Interviewer: The target is a STAS/SEC14 domain-containing protein from a Gammaproteobacteria bacterium: MESFDTGKIHIEPKSDSCIHLSFYTDGEVKEQDIGQIRQYLLQAKGKVTCIVTRDGEYWLSASAQKMLFQQATERVTAVAYVDTNQHQQLLTYHASQTYLSGIHVKSCRTMEHAHHWLKRFGQQ

The starting design is a 65-residue minibinder: NITEKIVEILQKTINEIKKRDDLTEDKKILLKLADMSLNMFKETGIPSKLHSAIQALAILVEKLQ

Structure prediction before any mutation:
Amino acid sequence: MESFDTGKIHIEPKSDSCIHLSFYTDGEVKEQDIGQIRQYLLQAKGKVTCIVTRDGEYWLSASAQKMLFQQATERVTAVAYVDTNQHQQLLTYHASQTYLSGIHVKSCRTMEHAHHWLKRFGQQ
Amino acid sequence: NITEKIVEILQKTINEIKKRDDLTEDKKILLKLADMSLNMFKETGIPSKLHSAIQALAILVEKLQ
């Protein structure tokens, strides 16, 4: 799979089953943006795991959250957020209890920790 | 201005909820997220912080009904 950039989110394949999502926009992420991620994930042969980095000052629209809640389980097994402060950890907890409650979610301190945790959901 | 009024309403609501002694752990986390986000907005003016405060507090208020 090739890397792809939506103009708000950079998508980088890390393995056949693991994708890095860099949310780098300083603005609203809408359902159309989530749709572009979904289209990208259709190229994978099965479900993937994701690492998310919060590289911009963004927020998700209500409709983007609804789309994630309805559709993430179709293509995504687990998400590891790379969180570098307490506020980001609380955002990840909120996501895990709301619009990502149908999948496995973890707040990790580093990319390496995120990769390690996601291995439990790989080809097993 | 309208932003200052929104911030004032959010702050008053947060302060009222802080007085409660019946909050479950999940509600305490939402309150902390709302409070941190609002304070960060007051310090920085960064819009994502205001949106985070509004979203967390709206869910918390709904859970308290």

Where do they meet?

Designer: Every structure and binding effect discussed here is computed, not measured. The binder's second helix lies against a target helix bearing H87, L90, L91, Y93 and H94. Its third helix also reaches target E57, the Y58 to L60 strand, and Q65.

Interviewer: Suppose someone swaps in S to T at binder position 37, S to Y at 48 and H to M at 51. Is that an upgrade?

Designer: No, a large predicted downgrade. Originally, S37 hydrogen-bonds to target H87, S48 to target E57, and H51 rests on target W59. The variant has no reliable placement, so blame cannot be assigned.

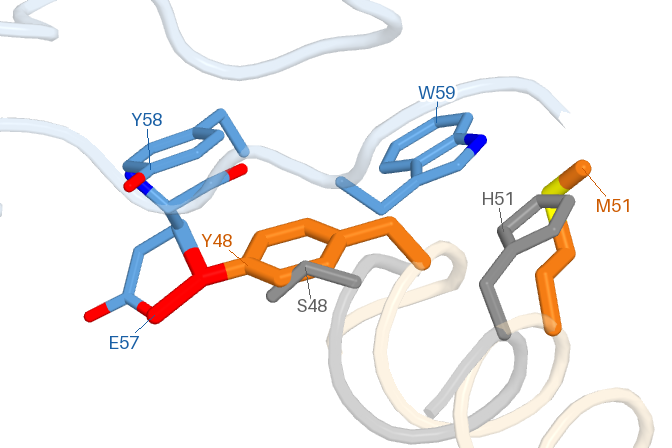
S to Y at 48 and H to M at 51 beside target E57, Y58 and W59, with old side chains gray, new ones orange and target residues blue. The close-ups each come from a single predicted structure, whose polar contacts are dashed; some don't hold up in repeat predictions, and the text doesn't count them.

Interviewer: Is a variant with M to F at 36, H to A at 51 and Q to M at 55 tighter or looser?

Designer: Much looser in the prediction, with its position unresolved. Binder M36 and H51 normally meet target H87 and W59, respectively. Q55 hydrogen-bonds to the target's L60 backbone and Q65, which methionine cannot reproduce.

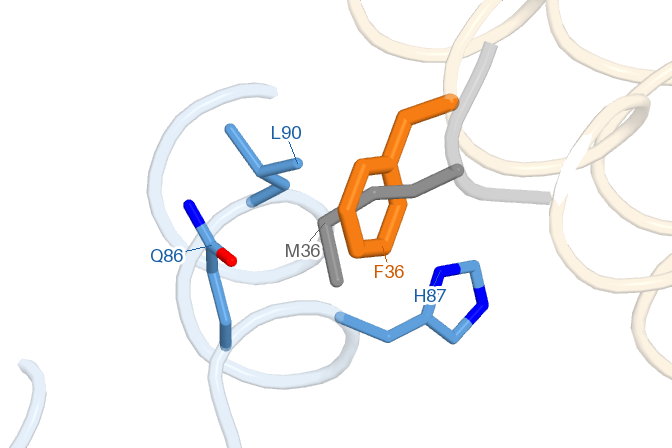
M to F at 36, near target Q86, H87 and L90.

Interviewer: Do D to W at 26, L to N at 33 and S to I at 48 make the association less stable?

Designer: Yes, far less stable as modelled, and the geometry is uncertain. D26 only grazes target Y93, but L33 nestles against target L90, L91 and H94. Polar asparagine probably suits that greasy patch poorly, and isoleucine lacks serine's hydrogen-bonding hydroxyl.

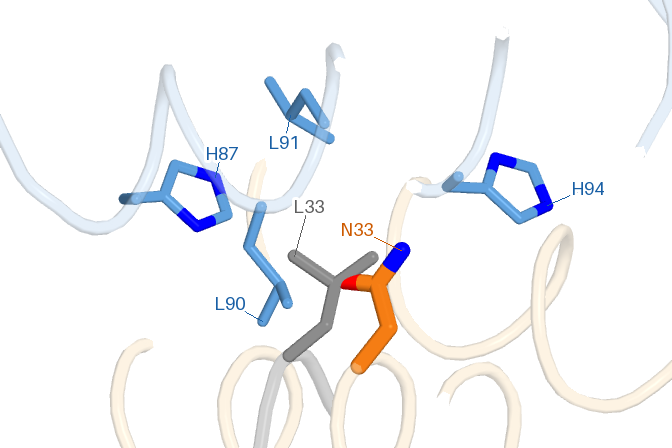
L to N at 33, among target H87, L90, L91 and H94.

Interviewer: Would S to R at 48 with Q to N at 55 be an upgrade?

Designer: No, a steep computed downgrade, without a dependable structure. Arginine could complement target E57 in charge, but may not fit where serine sits. Asparagine may be too short for glutamine's hydrogen bonds.

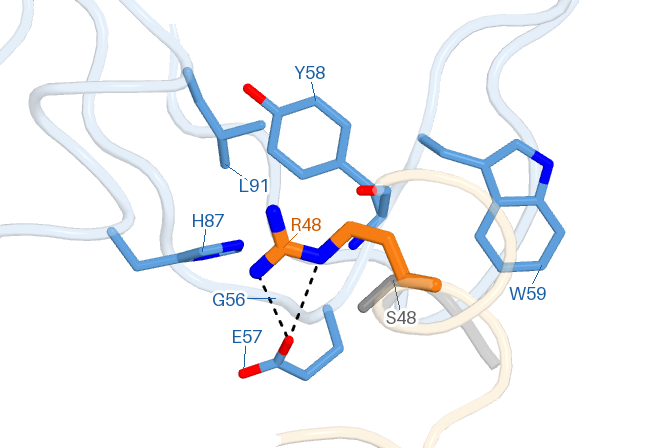
S to R at 48, with target residues including E57, Y58 and W59.

Interviewer: Tighter or looser with D to I at 26, M to L at 36 and I to N at 46?

Designer: Far looser, by prediction. I26 now meets target Q97, while L36 keeps target H87 and loop residue N46 keeps target E57. These contacts don't explain the loss.

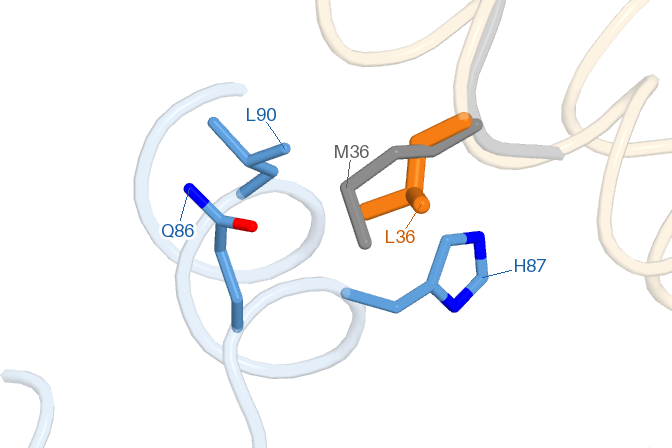
M to L at 36, beside target Q86, H87 and L90.

Interviewer: Do I to M at 29 and I to V at 46 destabilize the association?

Designer: No, predicted stability is about the same. Both replacements stay hydrophobic and keep their respective target partners, Y93 and E57. The starting design remains the running best.

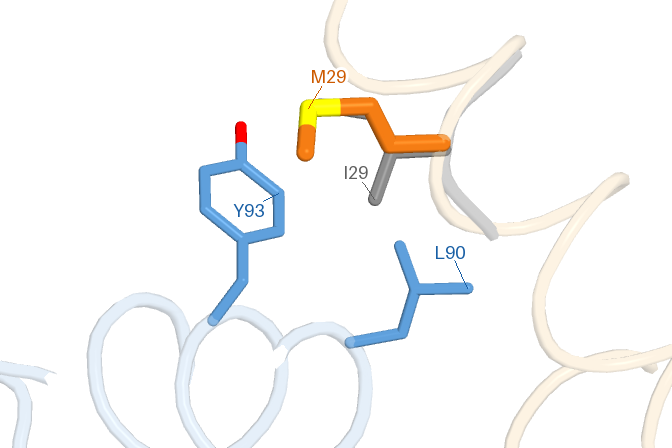
I to M at 29, next to target L90 and Y93.

Interviewer: Suppose the step is K to Y at 49, H to Y at 51 and Q to I at 55. An upgrade?

Designer: No, a severe modelled downgrade, with no trustworthy arrangement. K49 ordinarily touches target H87 and forms a salt bridge with target E57. Removing that charge and Q55's amide plausibly hurts, though the new ring at 51 may contribute.

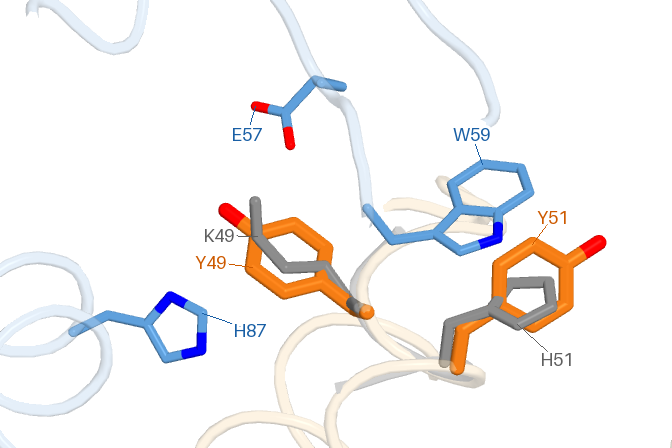
K to Y at 49 and H to Y at 51, overlaid on the earlier pose near target E57, W59 and H87.

Interviewer: Do K to E at 28 and L to I at 30 give a tighter or looser binder?

Designer: Tighter in the prediction, making this the running best. Neither new residue in the second helix contacts the target steadily, whereas L30 brushes target H94. Binder M36 gains contact with target L90, so the benefit may be indirect.

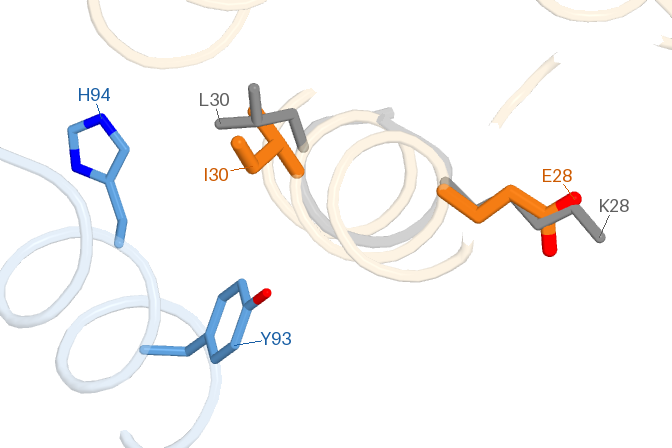
L to I at 30 and K to E at 28, with target Y93 and H94.

Interviewer: Is the association less stable with D to E at 26, L to Y at 33 and I to M at 46?

Designer: Yes, much less, as computed, and no clear docking emerges. Tyrosine may crowd leucine's place against target L90, L91 and H94, although the replacements near target Y93 and E57 could also matter.

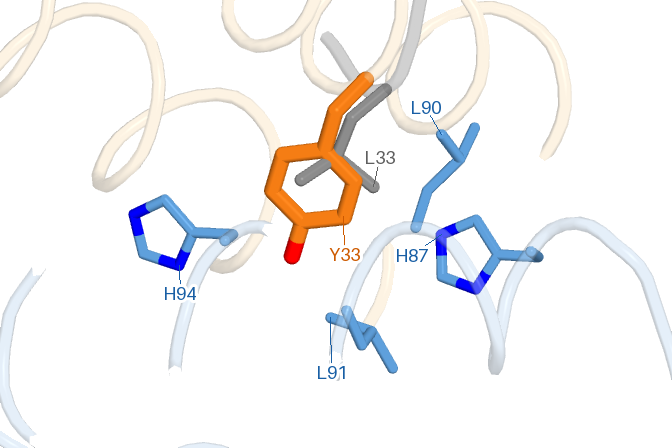
L to Y at 33, amid target H87, L90, L91 and H94.

Interviewer: Would S to G at 37 and P to A at 47 upgrade binding?

Designer: No, a large downgrade is predicted. Glycine loses the hydrogen bond to target H87, and binder M36 loses target L90. A47 still meets target W59, as proline does. The missing bond, or glycine's flexibility within a helix, may be responsible.

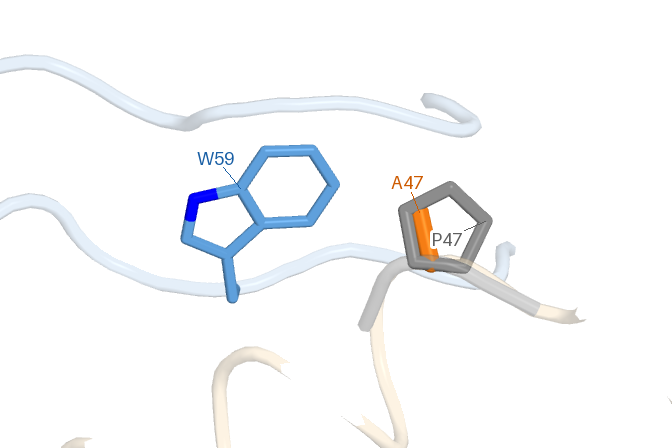
P to A at 47, beside target W59.

Interviewer: Relative to the running best, is I to L at 29, F to H at 41 and I to H at 59 tighter or looser?

Designer: Tighter as modelled, and all three carry forward. In the previous design, binder I59 only skims target H94 and T98; histidine sits against both and hydrogen-bonds to H94. L29 reaches target L90 as well as Y93. H41 makes no lasting contact, and M36 loses target Q86 and L90. The new hydrogen bond is a plausible cause, but nothing isolates it.

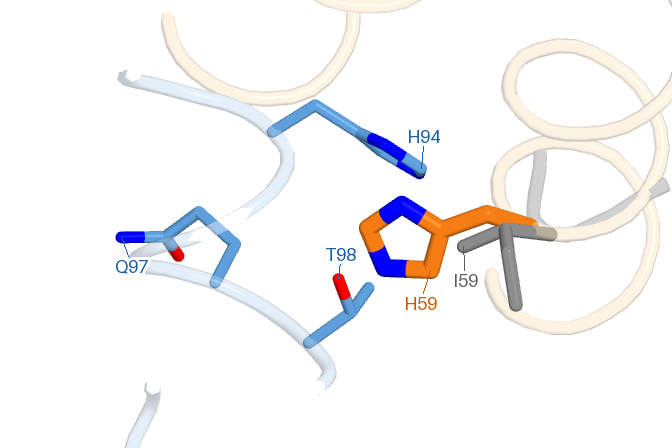
I to H at 59, near target H94, Q97 and T98.

Interviewer: Do K to N at 32, M to N at 36 and S to M at 48 reduce stability?

Designer: Yes, predicted association is far weaker, with no settled placement. Short asparagines probably cover target L90 and H87 less well than K32 and M36, and methionine gives up S48's bond to target E57.

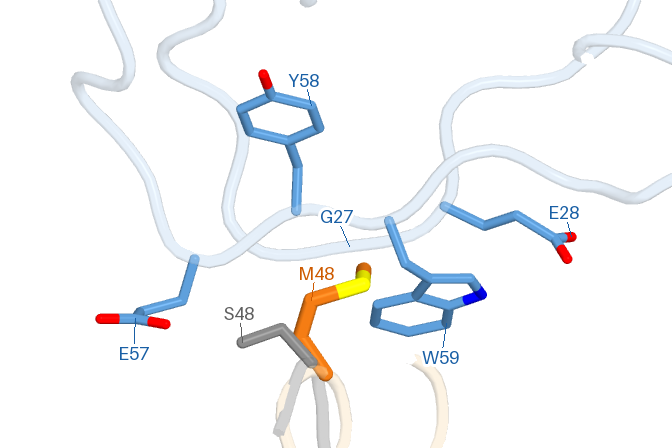
S to M at 48, superimposed on the earlier pose near target E57, Y58 and W59.

Interviewer: Suppose someone tries L to M at 29 and L to K at 33. An upgrade?

Designer: No, a major computed downgrade, leaving the structure in doubt. Both leucines normally touch target L90, and lysine would probably bury a charge beside it and target L91.

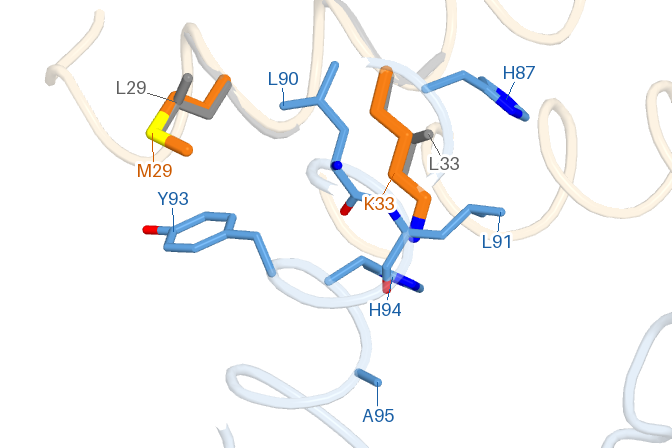
L to K at 33 and L to M at 29, laid onto the earlier pose by target L90, L91, Y93 and H94.

Interviewer: And L to M at 29 with K to E at 32: tighter or looser?

Designer: Neither; predicted affinity roughly matches the running best, which stays. M29 retains target L90 and Y93, pointing to K33 as the previous step's problem. E32 keeps target L90 and hydrogen-bonds to target Q86, and binder M36 regains both, without net benefit.

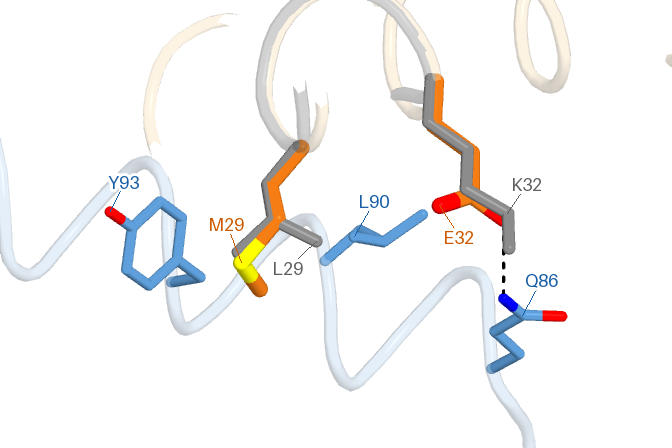
L to M at 29 and K to E at 32, with target Q86, L90 and Y93.

Interviewer: Do D to E at 26, L to N at 29 and S to Y at 52 make the association less stable?

Designer: No, computed stability is similar, so none is kept. E26 remains peripheral, and N29 keeps leucine's partners. Where S52 grazes target L91, tyrosine lies against target Y58, W59, H87 and L91 and hydrogen-bonds to Y58's backbone. Binder H51 also gains a hydrogen bond to target W59. Extra contacts evidently need not improve the prediction.

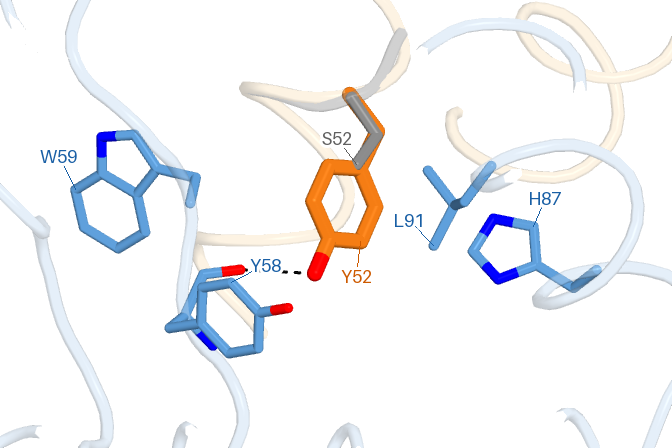
S to Y at 52, among target Y58, W59, H87 and L91.

Interviewer: Would L to W at 29, P to R at 47 and A to T at 56 be an upgrade?

Designer: No, a large predicted downgrade, with no credible bound arrangement. Beforehand, L29 meets target L90 and Y93, P47 meets target W59, and A56 just reaches target H94. Each replacement adds bulk, so crowding is possible.

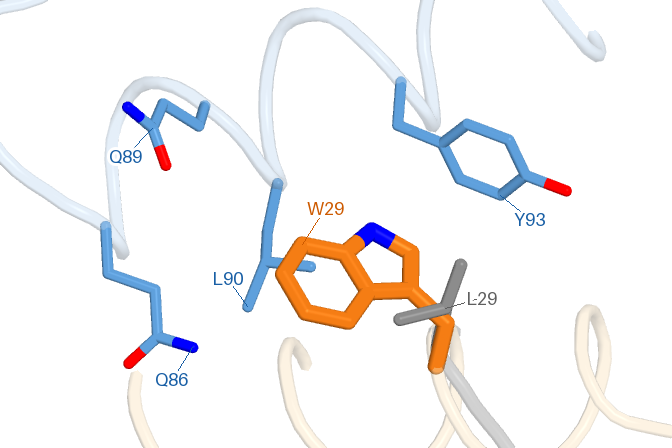
L to W at 29, placed on the earlier pose beside target Q86, Q89, L90 and Y93.

Interviewer: Which design comes out best overall?

Designer: The predictions favor the one carrying K to E at 28, I to L at 29, L to I at 30, F to H at 41 and I to H at 59: NITEKIVEILQKTINEIKKRDDLTEDKELILKLADMSLNMHKETGIPSKLHSAIQALAHLVEKLQ

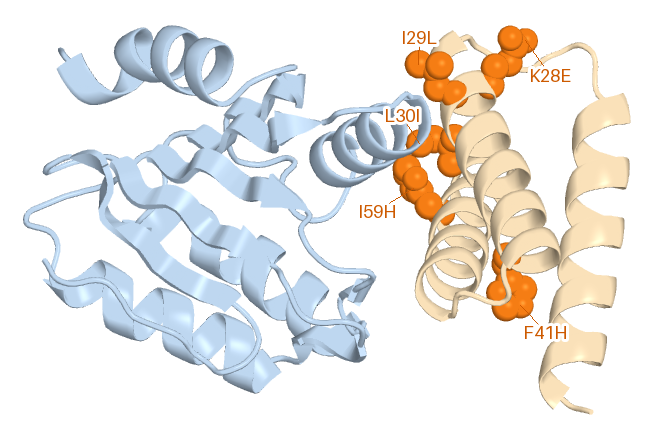
The whole final complex, target pale blue and binder pale orange, with changed side chains as orange spheres.

Interviewer: What does this target want from a binder?

Designer: Along the target helix, the predictions favor hydrophobic cover: binder L33 against target L90, L91 and H94, and binder M36 and M40 against target H87, with S37 supplying a hydrogen bond. In the final model, I30 also meets target Y93 and H94. Position 29 accepts several medium-sized side chains, and 32 takes lysine or glutamate. Histidine at 59 appears to suit target H94.

Around the target strand, they favor keeping binder P47 and H51 against target W59, small polar S48 and positive K49 at target E57, and Q55's long amide for target L60 and Q65.

They disfavor polar, charged or bulky aromatic residues at 33, larger residues at 48, and replacing M36 or Q55. Those replacements always come with others, so each warning is an inference.